Designing a minibinder against a Bacteroidota SPOR domain-containing protein

A leucine juts from a glycine-rich loop of our target, a SPOR domain-containing protein from Bacteroidota, offering a hydrophobic knob for a binder to surround. The structures and binding effects discussed here come from a predictive model, so they are plausible guesses rather than measurements.

The target: MAKIAVKTYKEAVEATPDVKNCFQAGLSGLGTNSTKVNAVNTRLFNGSVNIDLCTATKYANENRWDYSFGYNDKAYFIEVHPANTSEVDVVIKKLQWLKNWLSSQAPELNKIKAQTPYYWIQSGKGAILPGSNQARKVAQAGIKPMPSLRLS

The starting binder, 92 residues long: SDGPFEEFLRRHRDRLVRFLRRLRRRHEREFGPISDEEWAEFVEFLLEGIRDLLRDEESRRILNNPKLLNLFFEEYVPFVLEQFLIEARARQ

Predicted starting complex, target first:
Amino acid sequence: MAKIAVKTYKEAVEATPDVKNCFQAGLSGLGTNSTKVNAVNTRLFNGSVNIDLCTATKYANENRWDYSFGYNDKAYFIEVHPANTSEVDVVIKKLQWLKNWLSSQAPELNKIKAQTPYYWIQSGKGAILPGSNQARKVAQAGIKPMPSLRLS
Amino acid sequence: SDGPFEEFLRRHRDRLVRFLRRLRRRHEREFGPISDEEWAEFVEFLLEGIRDLLRDEESRRILNNPKLLNLFFEEYVPFVLEQFLIEARARQ
Repeated sequence: MAKIAVKTYKEAVEATPDVKNCFQAGLSGLGTNSTKVNAVNTRLFNGSVNIDLCTATKYANENRWDYSFGYNDKAYFIEVHPANTSEVDVVIKKLQWLKNWLSSQAPELNKIKAQTPYYWIQSGKGAILPGSNQARKVAQAGIKPMPSLRLS
Repeated sequence: SDGPFEEFLRRHRDRLVRFLRRLRRRHEREFGPISDEEWAEFVEFLLEGIRDLLRDEESRRILNNPKLLNLFFEEYVPFVLEQFLIEARARQ
């Protein structure tokens, strides 16, 4: 059987041509949005990448995803985005871009993704009213906005 | 005036007060204290949000449905509290 080599988060980033020069310590890759991600043990953060910024030249007109970070040697992918009805379609397109990009261009990051690797953190005000048309659209998307991400 | 918001409060004020007290205690147990000033600002923010929702026909139908009203208290209100506190504290 083939041997499987599991890379660290940093190694997986460095093995991904599109983002190899974009590794940042801790949550620094999230910029001001770093305050929206927390953990019980902050020493388990393995670094971060601003995917949107780092891939902007090559994928200028595409629906690029915002960020990745490593936690406990697993890759997480977060989008910080408003949740009004028109924005749900945008996040769906960004998630599809991310999944395609991971499979085709970032296989080493894809291999180390967490069991639940994709999160939408809502920017702006408001919440989705259960039973609304917006809630149905979000449910069809398979990704639900949250106010912040807390890792255990 | 005697509109949908006043009707909603007439029907649901006692439930809302009890829920908010439980929500505050639960939040503080898990995540630390909320000051009385922060709490008062949140409650005012929430009530304005409910007033705005009740101006919309779809939202009124949802809030008048007992099962969806339960989800409003269990999911929507806690989401808004967390969002409110994150934004308020980030501006400091």

That leucine is target L129, ringed by binder L53, I62, F72 and Y76. The binder's fourth helix runs along this loop and a second target stretch around P147. Throughout, residues numbered above 100 belong to the target, and the rest to the binder unless stated otherwise. Each design is compared with its parent, the best design so far.

Q83, on helix 4, hydrogen bonds to the backbone of target G124 and G126 and rests against K125. What does Q83K do?

Result: Predicted binding is stronger, and this becomes the parent. Lysine keeps the backbone bonds and V80 now meets G126, while Y76 leaves P130 and I86 leaves P147. These exchanges do not clearly explain the gain.

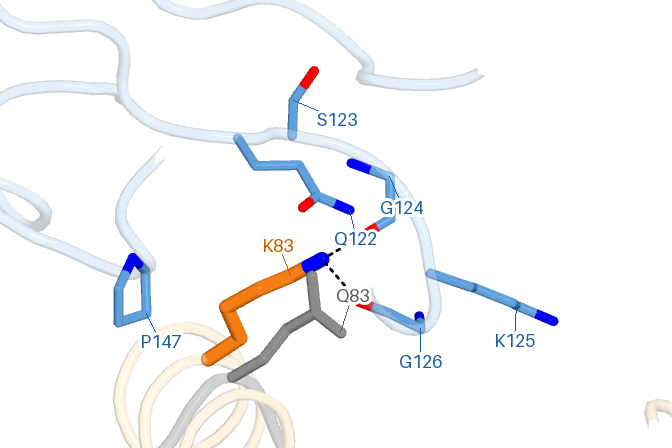
Q83K beside target G124, K125 and G126, with the old side chain gray, the new one orange and target residues blue. In every panel, a dashed line is a polar contact in that particular model; only those that persist from model to model count as bonds in the text.

I62, on helix 3, touches target L129, G131 and S132, while Y76 lies over G126, A127 and L129. How does I62T+Y76K fare?

Result: It is far inferior by the score, and the model cannot place the binder reliably. Making the surroundings of L129 more polar probably hurts, though either mutation could be responsible.

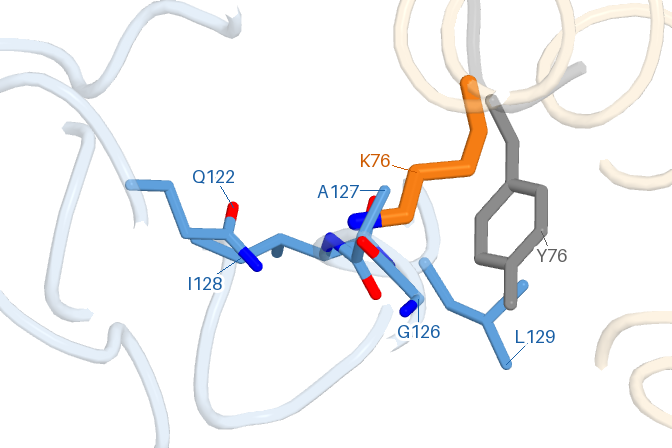
Y76K, overlaid on the parent's pose, near target G126, A127 and L129.

Neither F45 nor G49, on helix 2, touches the target consistently. What would you expect of F45D+G49L?

Result: Predicted affinity rises, and both mutations carry forward. L49 reaches target G126, whereas D45 makes no lasting contact. Leucine may cover backbone that the target glycine leaves exposed, but this design cannot apportion the credit.

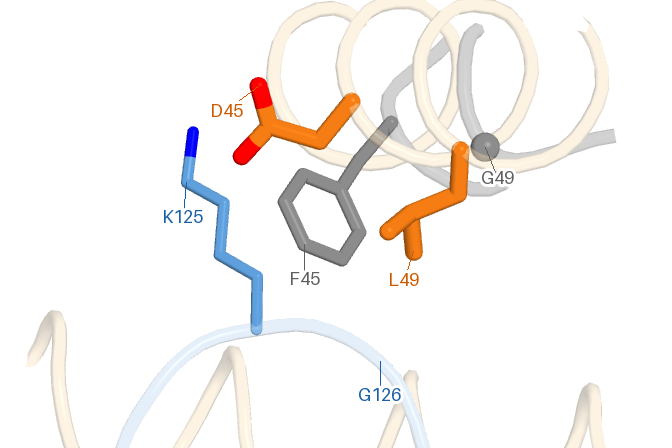
F45D+G49L with target K125 and G126.

Y76 now spans target G126 through L129, and K83 touches Q122 and P147 while bonding to the G124 and G126 backbone. What about Y76W+K83E?

Result: Predicted binding is weaker. W76 bonds to the A127 backbone and touches L129 and P130. E83 bonds to Q122 and the G126 backbone and meets K125, but gives up G124 and P147. A carboxylate may suit this stretch of backbone less well, although the tryptophan could also be the cause.

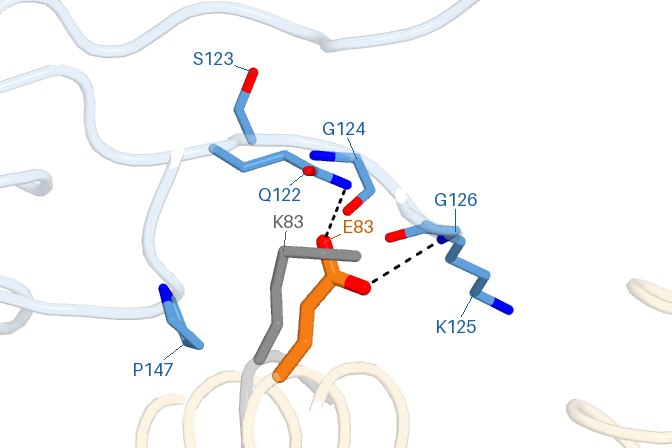
K83E near target Q122, G124, K125 and G126.

H27, on helix 1, has no regular target partner, and K83 still sits among Q122, G124, G126 and P147. Where does H27F+K83W take us?

Result: This design is superior by the score and becomes the parent. W83 lies along Q122 through K125, touches P147 and bonds to the Q122 backbone. Elsewhere D45 reaches K125, E75 meets P130 and I86 regains P147, while L68 leaves G131 and E82 loses its bond to S148. The indole, a broad surface with a hydrogen bond donor, is the likelier contributor because F27 stays off the target, but it is not tested alone here.

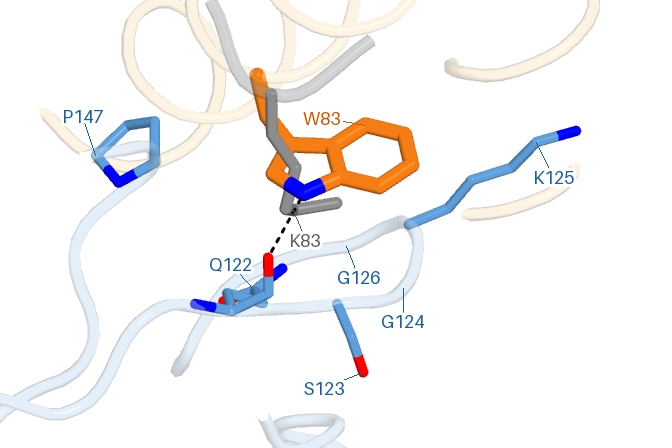
K83W beside target Q122 through G126 and P147.

L49 rests on target G126. What happens with the larger side chain of L49W?

Result: Predicted affinity falls sharply. W49 sits against K125 instead of G126, D45 loses K125, and E75 loses P130. The ring seems too bulky for the leucine's place and may displace the aspartate.

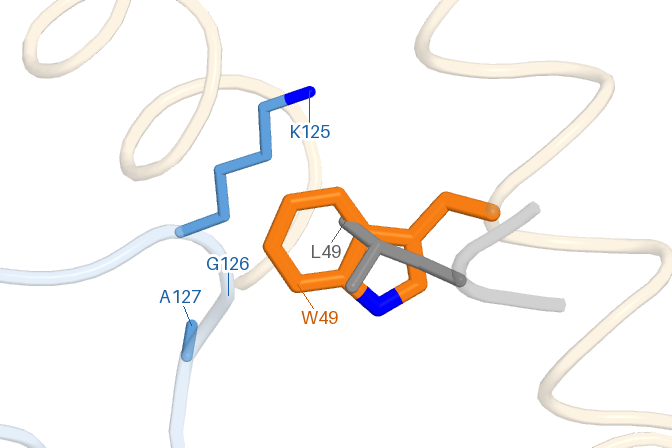
L49W with target K125, G126 and A127.

V80 touches the same target glycine from helix 4. How does the smaller side chain of V80A compare?

Result: Predicted binding is much weaker. A80 no longer reaches the target, L49 shifts from G126 to A127, D45 leaves K125 and E58 leaves S132, although Y76 gains a bond to the G126 backbone. Valine's branches apparently help seat the whole loop.

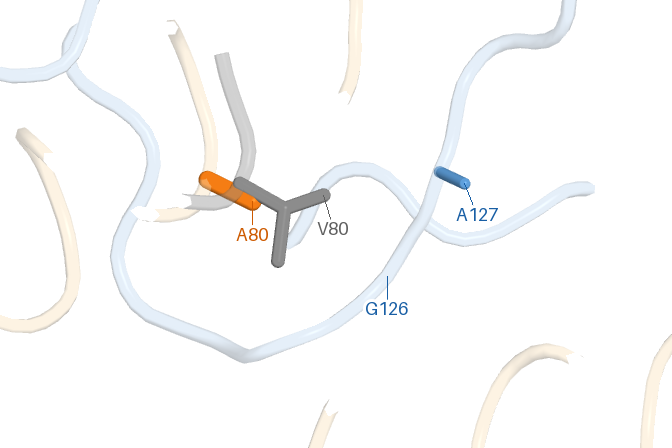
V80A near target G126 and A127.

E58, on helix 3, touches target S132 and bonds to the N133 backbone, while W83 covers Q122 through K125 and P147. What comes of E58H+W83H?

Result: The design is inferior by the score. H58 only grazes its neighbors. H83 keeps Q122, including the backbone bond, and P147, but loses S123 through K125. This suggests that coverage matters beyond the hydrogen bond, though the loss at position 58 may share the blame.

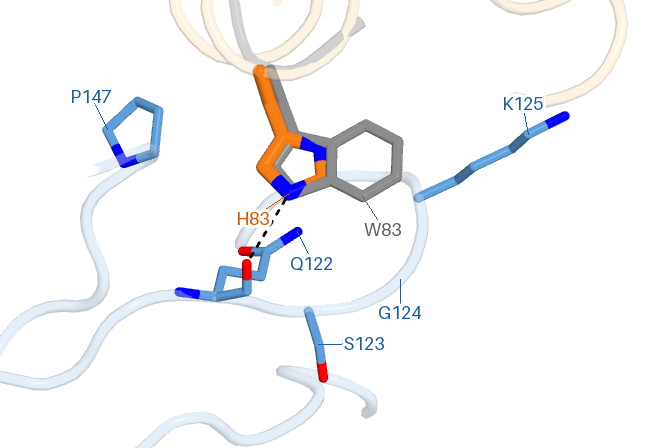
W83H beside target Q122 through K125 and P147.

Along helix 4, E75 leans on target P130 and E82 on P147. What if E75R+E82R reverses both charges?

Result: Predicted affinity falls steeply. Each arginine touches the same proline as before, so the contacts do not explain it. Repulsion from target lysines such as K125 and K144 is one possibility.

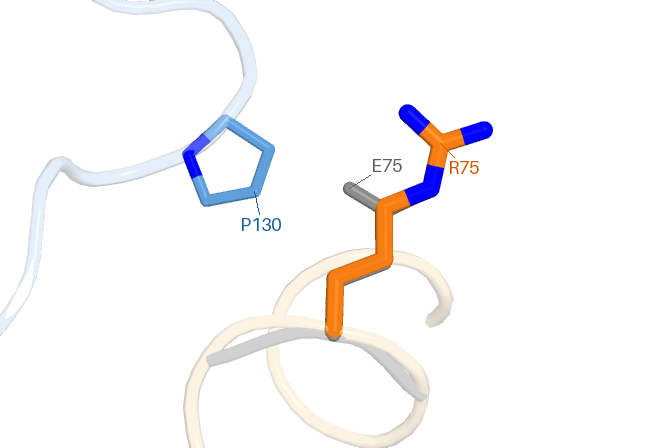
E75R next to target P130.

E58 holds target S132 and N133, and Y76 covers A127, L129 and P130. How do the hydrophobic replacements of E58F+Y76M perform?

Result: They are far inferior by the score, and no dependable arrangement of the complex emerges. Phenylalanine cannot supply the glutamate's hydrogen bond, and methionine lacks the tyrosine's flat ring. Either loss might be decisive.

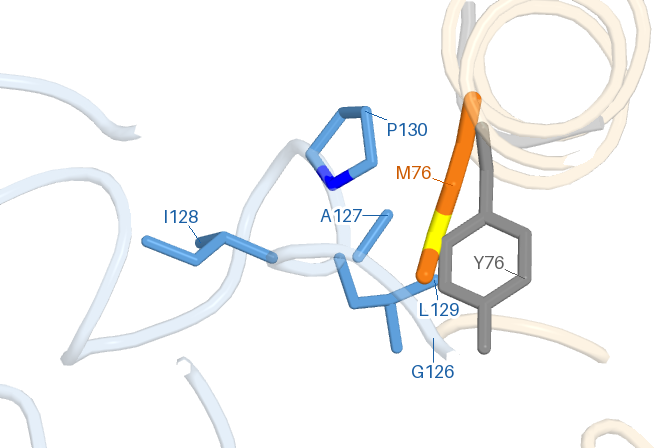
Y76M, superimposed on the parent's pose, with target A127, L129 and P130.

Take E58 again, on target S132 and N133, together with E75 on P130. What is your guess for E58A+E75R?

Result: Predicted binding is far weaker, and the binder's position is uncertain. Alanine cannot make the bond to N133, and both mutations remove negative charge. Every design that alters either glutamate has lost ground, but none changes one alone.

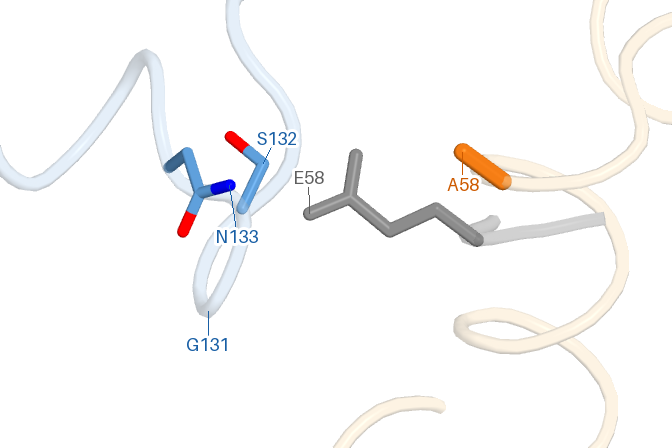
E58A with target G131, S132 and N133.

In the parent, D45 forms a salt bridge with target K125, and L49 covers G126. What follows from D45E+L49G?

Result: Predicted affinity falls. E45 keeps the charge but only brushes K125, and G49 offers no side chain to G126. L68 regains G131, while I86 loses a contact with S148. Helix 2 probably loosens its hold on the loop, through either mutation or both.

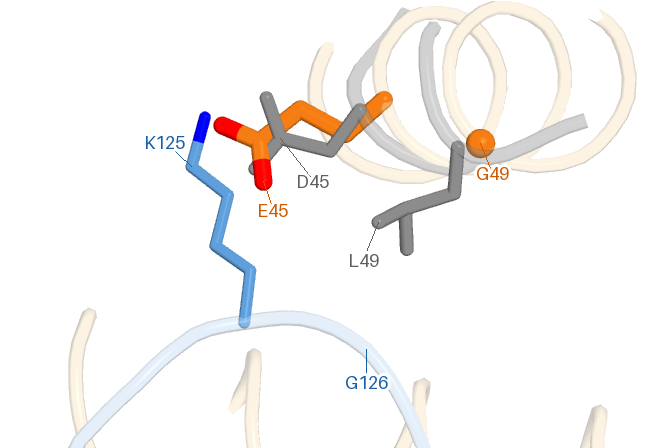
D45E+L49G near target K125 and G126.

W83 stretches from target Q122 to K125 and over to P147. What does W83S do by itself?

Result: It is inferior by the score. Serine scarcely reaches Q122 and P147, and the backbone bond disappears. L49 and V80 also lose G126, and E75 loses P130. This isolates the tryptophan's value, which plausibly includes steadying its neighbors.

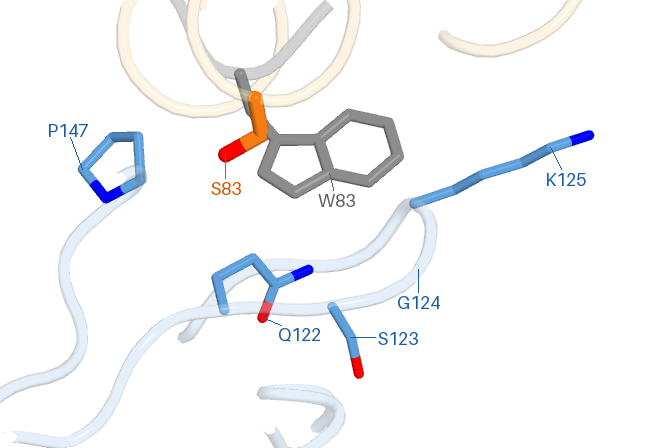
W83S with target Q122 through K125 and P147.

F79 nestles among target Q122, A127, P145, M146 and P147, whereas E87 just skims target K36. How does F79T+E87W turn out?

Result: Predicted binding is much weaker. T79 retains only a faint touch on A127, and W87 finds no stable partner. E58, I62 and V80 lose contacts too. Removing the ring that joins the two target stretches is the likely cause, though it is not isolated.

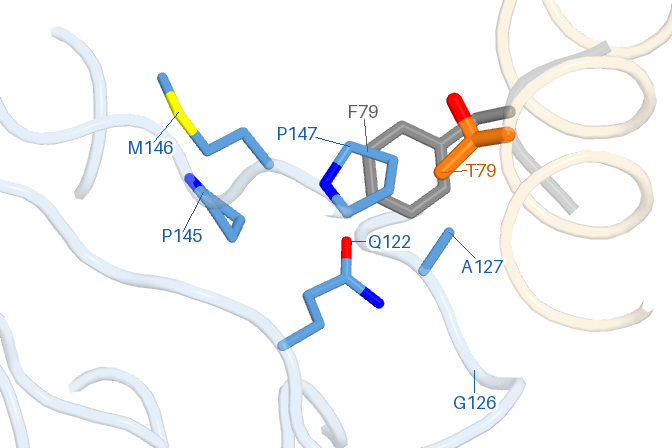
F79T among target Q122, A127, P145, M146 and P147.

Y76 covers target A127, L129 and P130, and a helical turn away F79 links Q122 and A127 with P145 through P147. What would Y76R+F79V do?

Result: Predicted affinity falls a long way. R76 keeps only P130 and brings its positive charge near K144, while V79 keeps only P147. New contacts from L63 to L129 and F72 to P130 accompany losses at I62, E75 and V80. Lost aromatic surface and charge repulsion may both contribute.

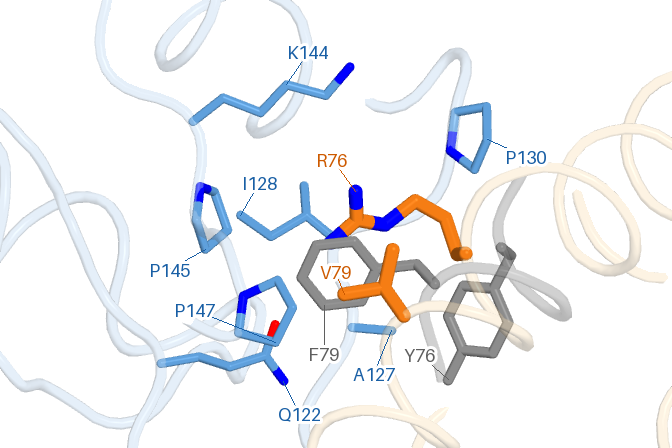
Y76R+F79V with target A127, P130, K144 and P147.

The best design overall is the parent established by H27F+K83W. It differs from the start by H27F+F45D+G49L+Q83W, is far superior to it by the score, and has a confidently predicted interface.

Its sequence: SDGPFEEFLRRHRDRLVRFLRRLRRRFEREFGPISDEEWAEFVEDLLELIRDLLRDEESRRILNNPKLLNLFFEEYVPFVLEWFLIEARARQ

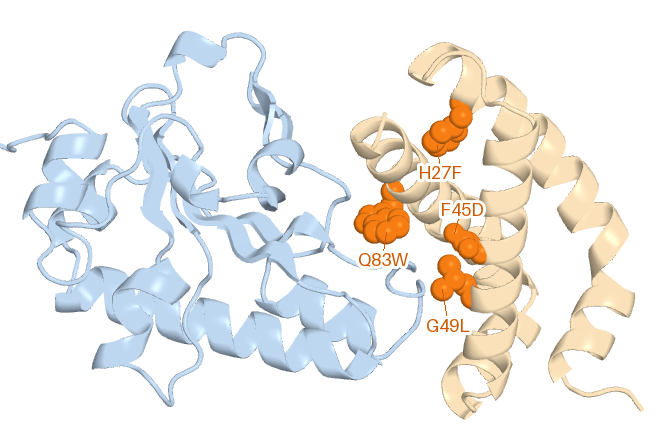
The whole final complex, with the target pale blue, the binder pale orange and side chains that differ from the start as orange spheres.

So what does this target want? The predictions favor close coverage of its loop from Q122 to S132, chiefly by helix 4. They prefer tryptophan at binder position 83, for its breadth and its bond to the Q122 backbone, and medium-sized aliphatic residues, V80 and L49, against G126. L53, I62 and F72 supply the hydrophobic surroundings of L129.

On the less direct evidence of paired mutations, they also favor Y76 over L129, F79 between A127 and P147, D45 beside K125, E58 at the N133 backbone, and glutamates at 75 and 82. They argue against shrinking 79, 80 or 83, putting tryptophan at 49, placing polar replacements around L129, and swapping those helix 4 glutamates for arginine.